Mutating a nanobody against a class III-fold aminotransferase

The nanobody covers a largely helical surface on a pyridoxal phosphate-dependent enzyme of the aminotransferase class III fold, from Actinomycetes. Acidic and basic side chains are plentiful there, interspersed with leucine, threonine and alanine. The structures and binding outcomes that follow come from computer prediction, and none has been measured.

The target sequence, possibly one domain of the enzyme: MLAAAADKTLEIVSRPEFLAHVRTVGAHLMERLRDLATRYPRIGDVRGLGLMIGLELVDRDGRPDTPLTLHLAHRGMDHGLILRTSRYGRGNVLKIRPPLIITTEEADLLCDRLETLFAAEAT

The starting nanobody: EVQLVESGGGLVQAGGSLRLSCAASGSTSNVNAIGWYRQAPGKQRVVVASIYSTGSTLYSNSVKGRFTISRDNAKNTVYLQMNSLKPEDTAVYYCWLLKDRRRIYWGQGTQVTVSS

Modelled complex:
């Protein structure tokens, strides 16, 4: 039973068209997040490999801002976001790990929710 | 350009209810989200409730089950029904609107005061 379900999952994620979709949605998400960073200077850098994405958060002098990172990770739930922090809570990177099956529409919703988080709560 | 005008705030006893309204005018195409934030004295604005173009709604944990967001597209108006109000709900309530996936507009705010 579990082996048959696992076999079907491996077949789907190995398809060239699925991998191309993941790359396309990942590029779209990165483009949206880089655009977000142009509007919210507390985002110092956007880093990613595929769908493994991090937002580096900085203070008004450009230095790492761990308190802001922890605050936004905590507040994310009220904006419909599950956000993690780097370095066991000692880092300044807000981690975004969308599911591999994320659609472009869901990526846009994620970015809309990030917009509402940063606009109100990243001061 | 979008203009947002809030109404319905006021003074109410704990346990009471208020209904806030936010009328949107101007260029109201491509709205991705609309909702309510609040700001208590000396604090940051925090989200209260949101309704997205997908139809989904979100509520902060502090208001879930007590507040209901709704929209009347014919009137370009969004509402916040606030029940079982508590003194900690005292704040200026701002309507907000996200347009074209990057532009946030804010209303002027309406005061809600909940006395114990």
């Amino acid at each position: 039973m579990l082996a048959a379900a696992a076999d079907k999952t491996l077949e789907i994620v190995s398809r060239p068209e699925f991998l191309a979709h993941v790359r396309t949605v990942g590029a779209h998400l990165m483009e949206r997040l880089r655009d977000l960073a142009t509007r919210y200077p507390r985002i110092g850098d956007v880093r990613g490999l595929g769908l493994m994405i991090g937002l580096e958060l900085v203070d008004r002098d450009g230095r790492p801002d761990t308190p802001l990172t922890l605050h936004l990770a905590h507040r994310g739930m009220d904006h419909g976001l599950i956000l993690r922090t780097s370095r066991y809570g000692r880092g300044n990177v807000l981690k975004i790990r969308p599911p591999l099956i994320i659609t472009t529409e869901e990526a846009d919703l994620l970015c809309d929710r990030l917009e509402t988080l940063f606009a109100a709560e990243a001061t | 350009e979008v203009q947002l005008v809030e109404s319905g705030g006021g003074l109410v006893q704990a346990g009471g209810s208020l209904r806030l309204s936010c009328a949107a005018s101007g260029s109201t195409s491509n709205v991705n989200a609309i909702g309510w934030y609040r700001q208590a004295p000396g604090k940051q604005r925090v989200v209260v409730a949101s309704i997205y173009s997908t139809g989904s709604t979100l509520y902060s944990n502090s208001v879930k089950g007590r507040f209901t967001i709704s929209r009347d597209n014919a009137k370009n108006t969004v509402y916040l029904q606030m029940n079982s109000l508590k003194p900690e709900d005292t704040a200026v309530y701002y309507c907000w609107l996200l347009k074209d996936r990057r532009r946030i507009y804010w209303g002027q705010g309406t005061q809600v005061t909940v006395s114990s």

Residues are numbered sequentially along each chain, without an antibody numbering scheme. At the start, the binder's CDR3 lies along the target helix spanning D108 to A120 and reaches R32, D35 and R39 on another helix. CDR2 meets target H79, G80, L109 and R113, while framework residues add contacts around D78, H79 and A120. Each design is made from the running best, initially this nanobody, and compared with it.

Design 1. S56T+L58Y is predicted to be very harmful. In CDR2, L58 rests against target H79, G80 and R113, while S56 only grazes R113. The mutant cannot be placed reliably on the target. Tyrosine may be too bulky for the leucine's space, although the two mutations are not separated here. Neither is kept.

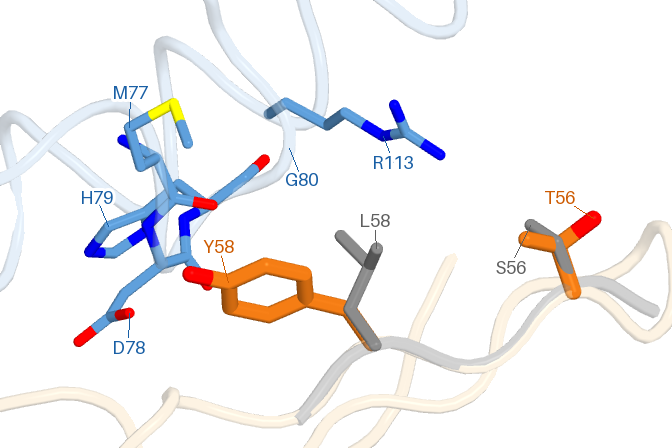
S56T+L58Y overlaid on the earlier pose near target H79, G80 and R113, with old side chains gray, new ones orange and target residues blue. In every panel, a dashed line is a polar contact in that particular model; the description keeps to bonds found in a majority of the models.

Design 2. W96N is predicted to bind much worse. The tryptophan, in CDR3, lies against target T116, and no dependable complex emerges without it. A small polar amide probably cannot replace the broad ring as a cover for this part of the helix. W96 stays.

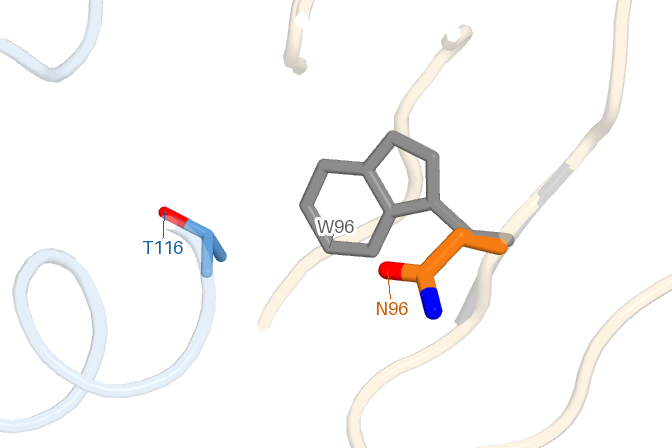
W96N overlaid on the earlier pose beside target T116.

Design 3. Y52R+L98Q+R101K is predicted to be severely damaging. Binder Y52 contacts target L109 and R113, L98 lies against D112 and E115, and R101 forms salt bridges with D108 and D112. The mutant's position is uncertain. Lysine preserves the charge at 101, but the other mutations make two packing residues more polar, which may be the trouble. The starting nanobody remains the running best.

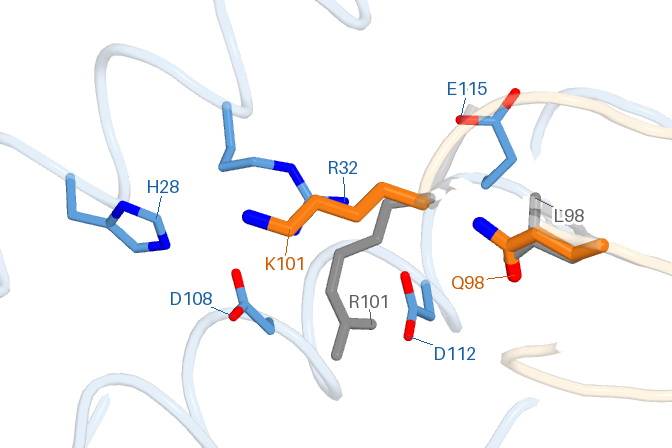
L98Q and R101K on the earlier pose, with target R32, D108, D112 and E115.

Design 4. Y52M+L98F+R101L is predicted to bind far worse. The same positions now receive hydrophobic side chains, and again no trustworthy arrangement results. Leucine cannot reproduce the salt bridges to target D108 and D112, and the other mutations reshape the packing surface. Any of these changes could be responsible, and all are discarded.

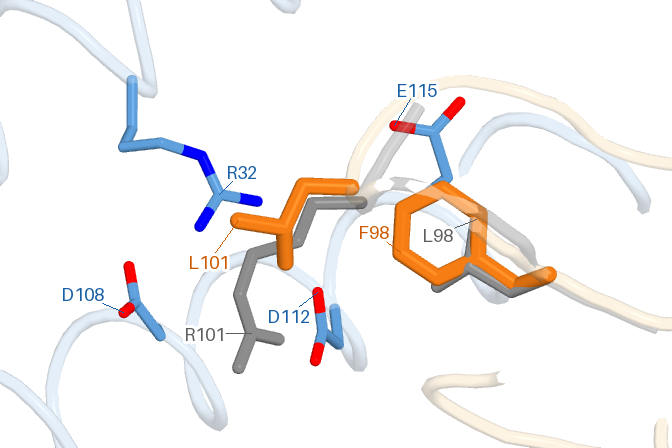
L98F and R101L on the earlier pose, with target R32, D108, D112 and E115.

Design 5. L58V is predicted to be helpful. Valine retains the contacts with target H79 and G80 but gives up the one with R113. Meanwhile, binder S56 gains a hydrogen bond to R113, and Y52 extends its packing to target D112. The shorter side chain may leave its neighbours room to settle against the helix. This design becomes the running best.

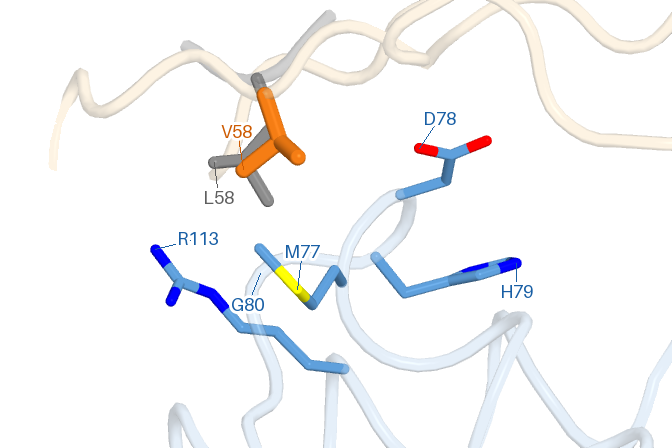
L58V beside target H79, G80 and R113.

Design 6. R102N is predicted to be highly damaging. The binder's arginine forms a salt bridge with target D35 and lies against R39 despite their like charges. With asparagine, the binding position is unresolved. The lost reach and charge plausibly outweigh any relief from repulsion, and R102 is retained.

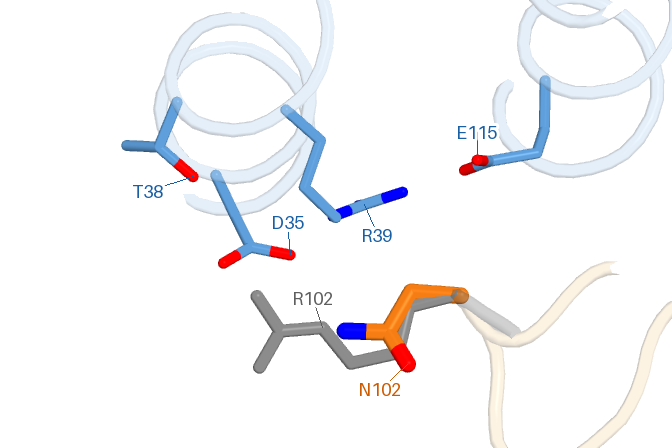
R102N superimposed on the earlier pose near target D35 and R39.

Design 7. L98G+R101F+I104P is predicted to bind much worse. In the running best, L98 contacts target D112 and E115, R101 pairs with D112, and I104 touches E115 and A119. The mutant has no reliable placement. Besides the loss of a side chain and a charge, glycine and proline may disturb the CDR3 backbone, though these effects cannot be disentangled. None is carried forward.

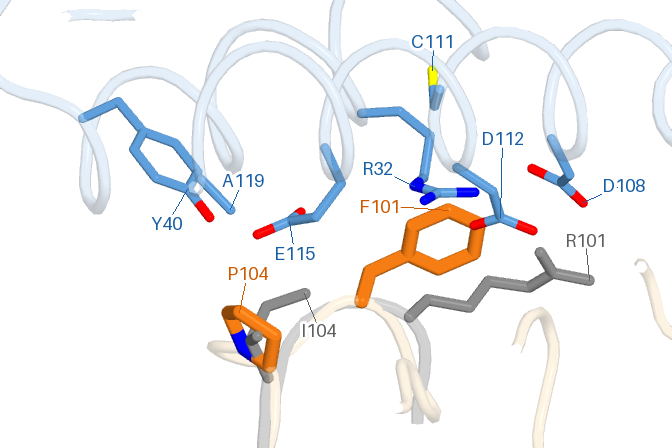
R101F and I104P on the earlier pose, with target R32, D108, D112, E115 and A119.

Design 8. I104R is predicted to be very harmful. Isoleucine offers a compact nonpolar surface to target E115 and A119. Arginine could in principle pair with the glutamate, but no convincing complex is obtained. The site seems to suit close packing more than a long charged side chain, so a nearby acid is not reason enough to add a base. Design 5 remains the running best.

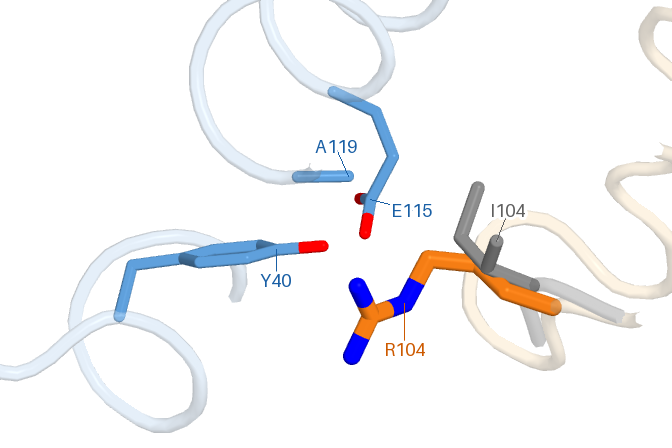
I104R beside target Y40, E115 and A119.

Design 9. S56Q+R101H+I104V is predicted to be advantageous. Q56 maintains the hydrogen bond to target R113. H101 still lies against target R32 and D108, exchanges the D112 salt bridge for a hydrogen bond, and makes a backbone hydrogen bond with R32. V104 keeps contact with E115 but loses A119. Less positive charge beside R32 may help, although no mutation can be credited alone. All three pass into the new running best.

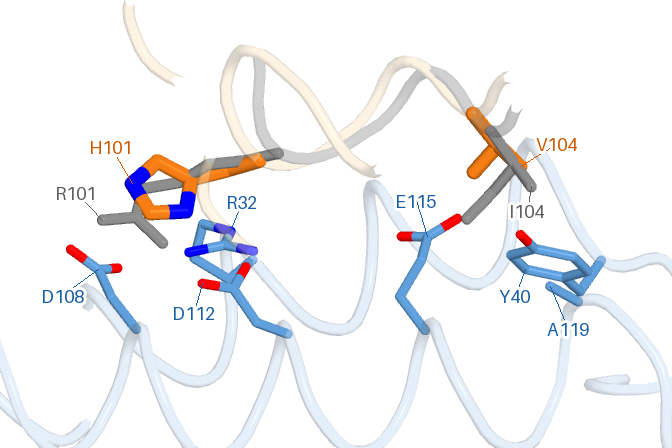
R101H and I104V among target R32, D108, D112, E115 and A119.

Design 10. Y52K is predicted to bind far worse. The tyrosine now spreads across target L109, D112, R113 and T116, whereas the lysine mutant cannot be positioned with confidence. Since the mutation stands alone, it shows that the prediction depends on this residue, probably because a ring covers successive helical turns better than a narrow, flexible chain. Y52 is kept.

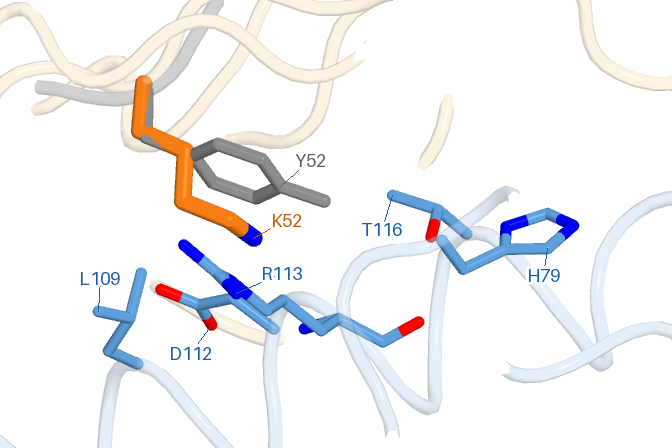
Y52K overlaid on the earlier pose against target L109, D112, R113 and T116.

Design 11. V104A is predicted to be severely damaging. Valine touches target E115, and trimming it to a methyl group leaves no dependable binding arrangement. Together with I104R, this suggests a need for a medium-sized, branched hydrophobic residue at 104. Valine stays.

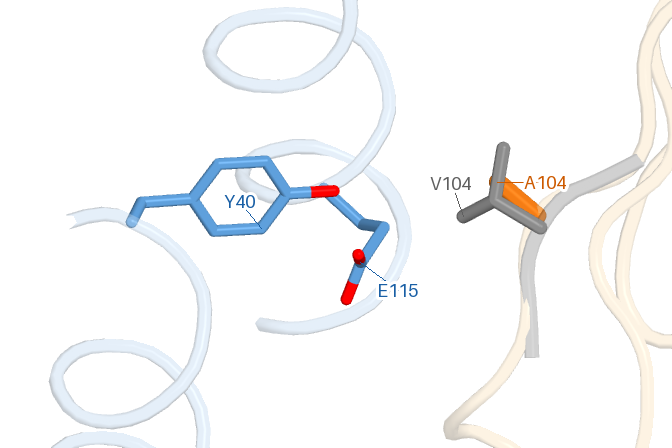
V104A on the earlier pose near target Y40 and E115.

Design 12. Y52E+R102K is predicted to be very harmful. E52 gains a salt bridge with target R113 and still touches L109, but no longer covers D112 or T116. K102 sits against the like-charged R39, without arginine's backbone hydrogen bond there or its salt bridge to D35. Elsewhere, binder H101 gains packing with D112, while V104 loses E115 and Q44 loses a hydrogen bond to the target's E121 backbone. The new ion pair apparently cannot repay these losses, and both mutations are dropped.

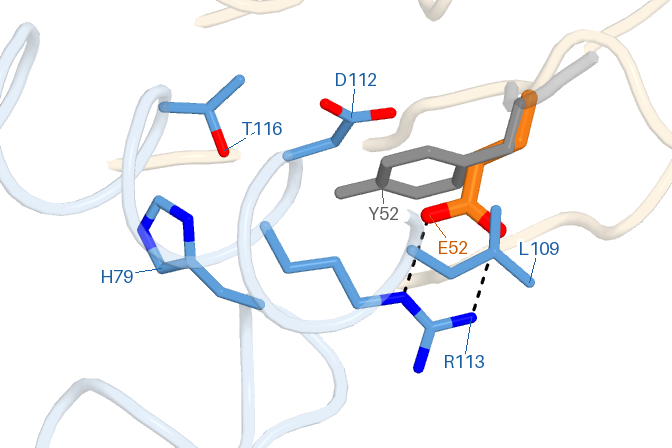
Y52E beside target L109, D112, R113 and T116.

Design 13. Y52T+L98F+V104A is predicted to bind much worse. All three original side chains lean on the target helix between L109 and T116, and the mutant's contacts cannot be assigned reliably. V104A was damaging alone and may suffice to explain the result, so little follows about the other two. Design 9 remains the running best.

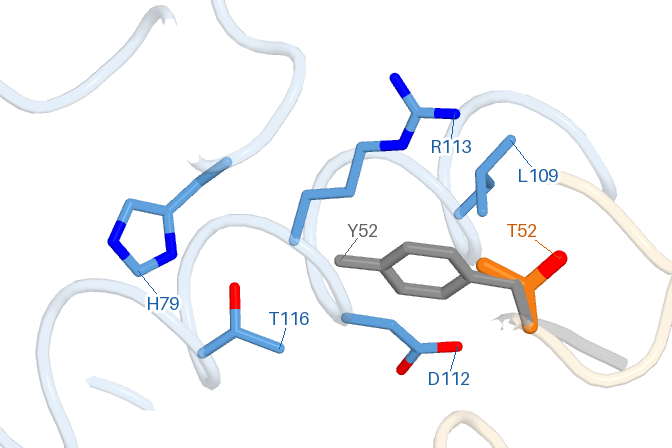
Y52T superimposed on the earlier pose with target L109, D112, R113 and T116.

Design 14. Q56N+L98I is predicted to be harmful. The shorter N56 loses the hydrogen bond to target R113 and scarcely reaches it. I98 contacts D112 and E115 as leucine did, while binder W106 loses its packing against target A120. Either the shortened amide or the altered branching at 98 could be responsible. Neither mutation is adopted.

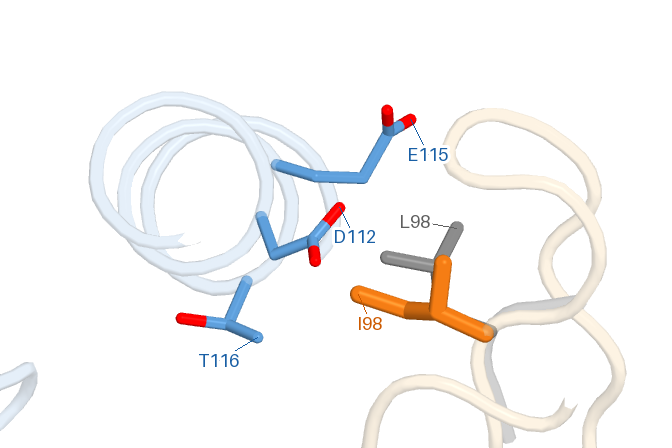
L98I beside target D112, E115 and T116.

Design 15. V58D+H101R is predicted to bind better. D58 stays against target H79, gives up G80 and forms a salt bridge with R113, which loses its hydrogen bond to binder Q56. The restored R101 pairs with target D108 and makes a backbone hydrogen bond with R39, replacing histidine's hydrogen bonds to D112 and R32. Binder S60 also gains a hydrogen bond to target D78. The ion pairs may outweigh renewed repulsion from R32, though each mutation's share is unknown. Both enter the running best.

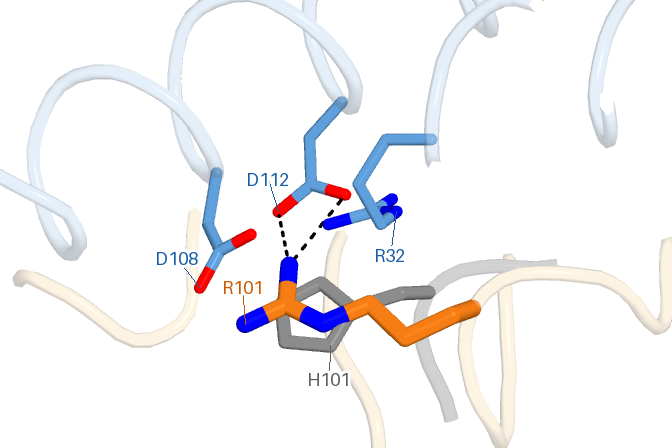
H101R among target R32, D108 and D112.

Design 16. Y52S is predicted to be highly damaging. Serine preserves a hydroxyl but removes the ring that covers target L109, D112, R113 and T116, and the complex becomes uncertain. As with lysine, the likeliest explanation is the loss of broad packing. The tyrosine is retained.

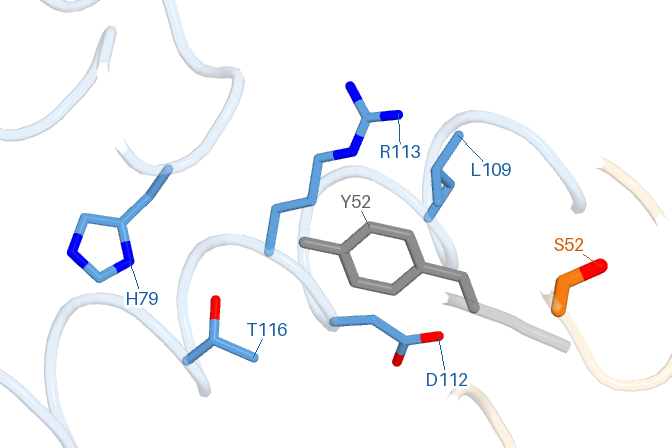
Y52S near target L109, D112, R113 and T116.

Design 17. Y59R+R102I is predicted to bind far worse. Binder Y59 only brushes target D78, while R102 lies against R39 and shares a backbone hydrogen bond with it. The mutant yields no reliable placement. R102 has no D35 salt bridge in the running best, so its shape may matter as well as its charge, but Y59R could also be at fault. Neither is kept.

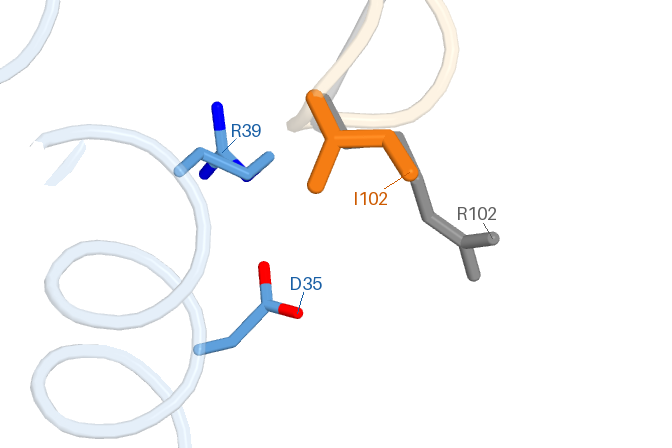
R102I overlaid on the earlier pose near target D35 and R39.

The best design overall is design 15, which differs from the start by S56Q+L58D+I104V. It is predicted to bind far better than the starting nanobody, and its interface is modelled with confidence.

Its sequence: EVQLVESGGGLVQAGGSLRLSCAASGSTSNVNAIGWYRQAPGKQRVVVASIYSTGQTDYSNSVKGRFTISRDNAKNTVYLQMNSLKPEDTAVYYCWLLKDRRRVYWGQGTQVTVSS

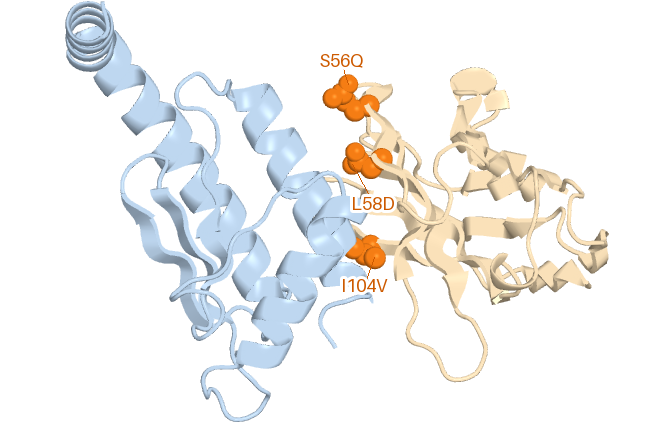
The final complex, with the target pale blue, the binder pale orange and the side chains changed by S56Q+L58D+I104V as orange spheres.

The predictions favor a binder that covers the target's D108 to A120 helix with aromatic and aliphatic side chains, despite that helix's many charges. The clearest requirements are the rings of binder Y52 and W96 and a branched hydrophobic residue, valine or isoleucine, at 104. Leucine is the best-supported choice at 98, although it was only changed alongside other residues. Framework residues, including Y37, V47, S60 and W106, complete the modelled interface but were not varied.

Around this core, the predictions favor arginine at binder position 102, against target R39, and accept arginine or histidine at 101, near D108. Position 58 suits a compact residue beside target H79, either valine or an aspartate that can pair with R113, and serine or glutamine serves at 56. They argue against replacing the rings with small or charged side chains, putting alanine or arginine at 104, shortening R102, or giving up broad packing for the sake of a salt bridge.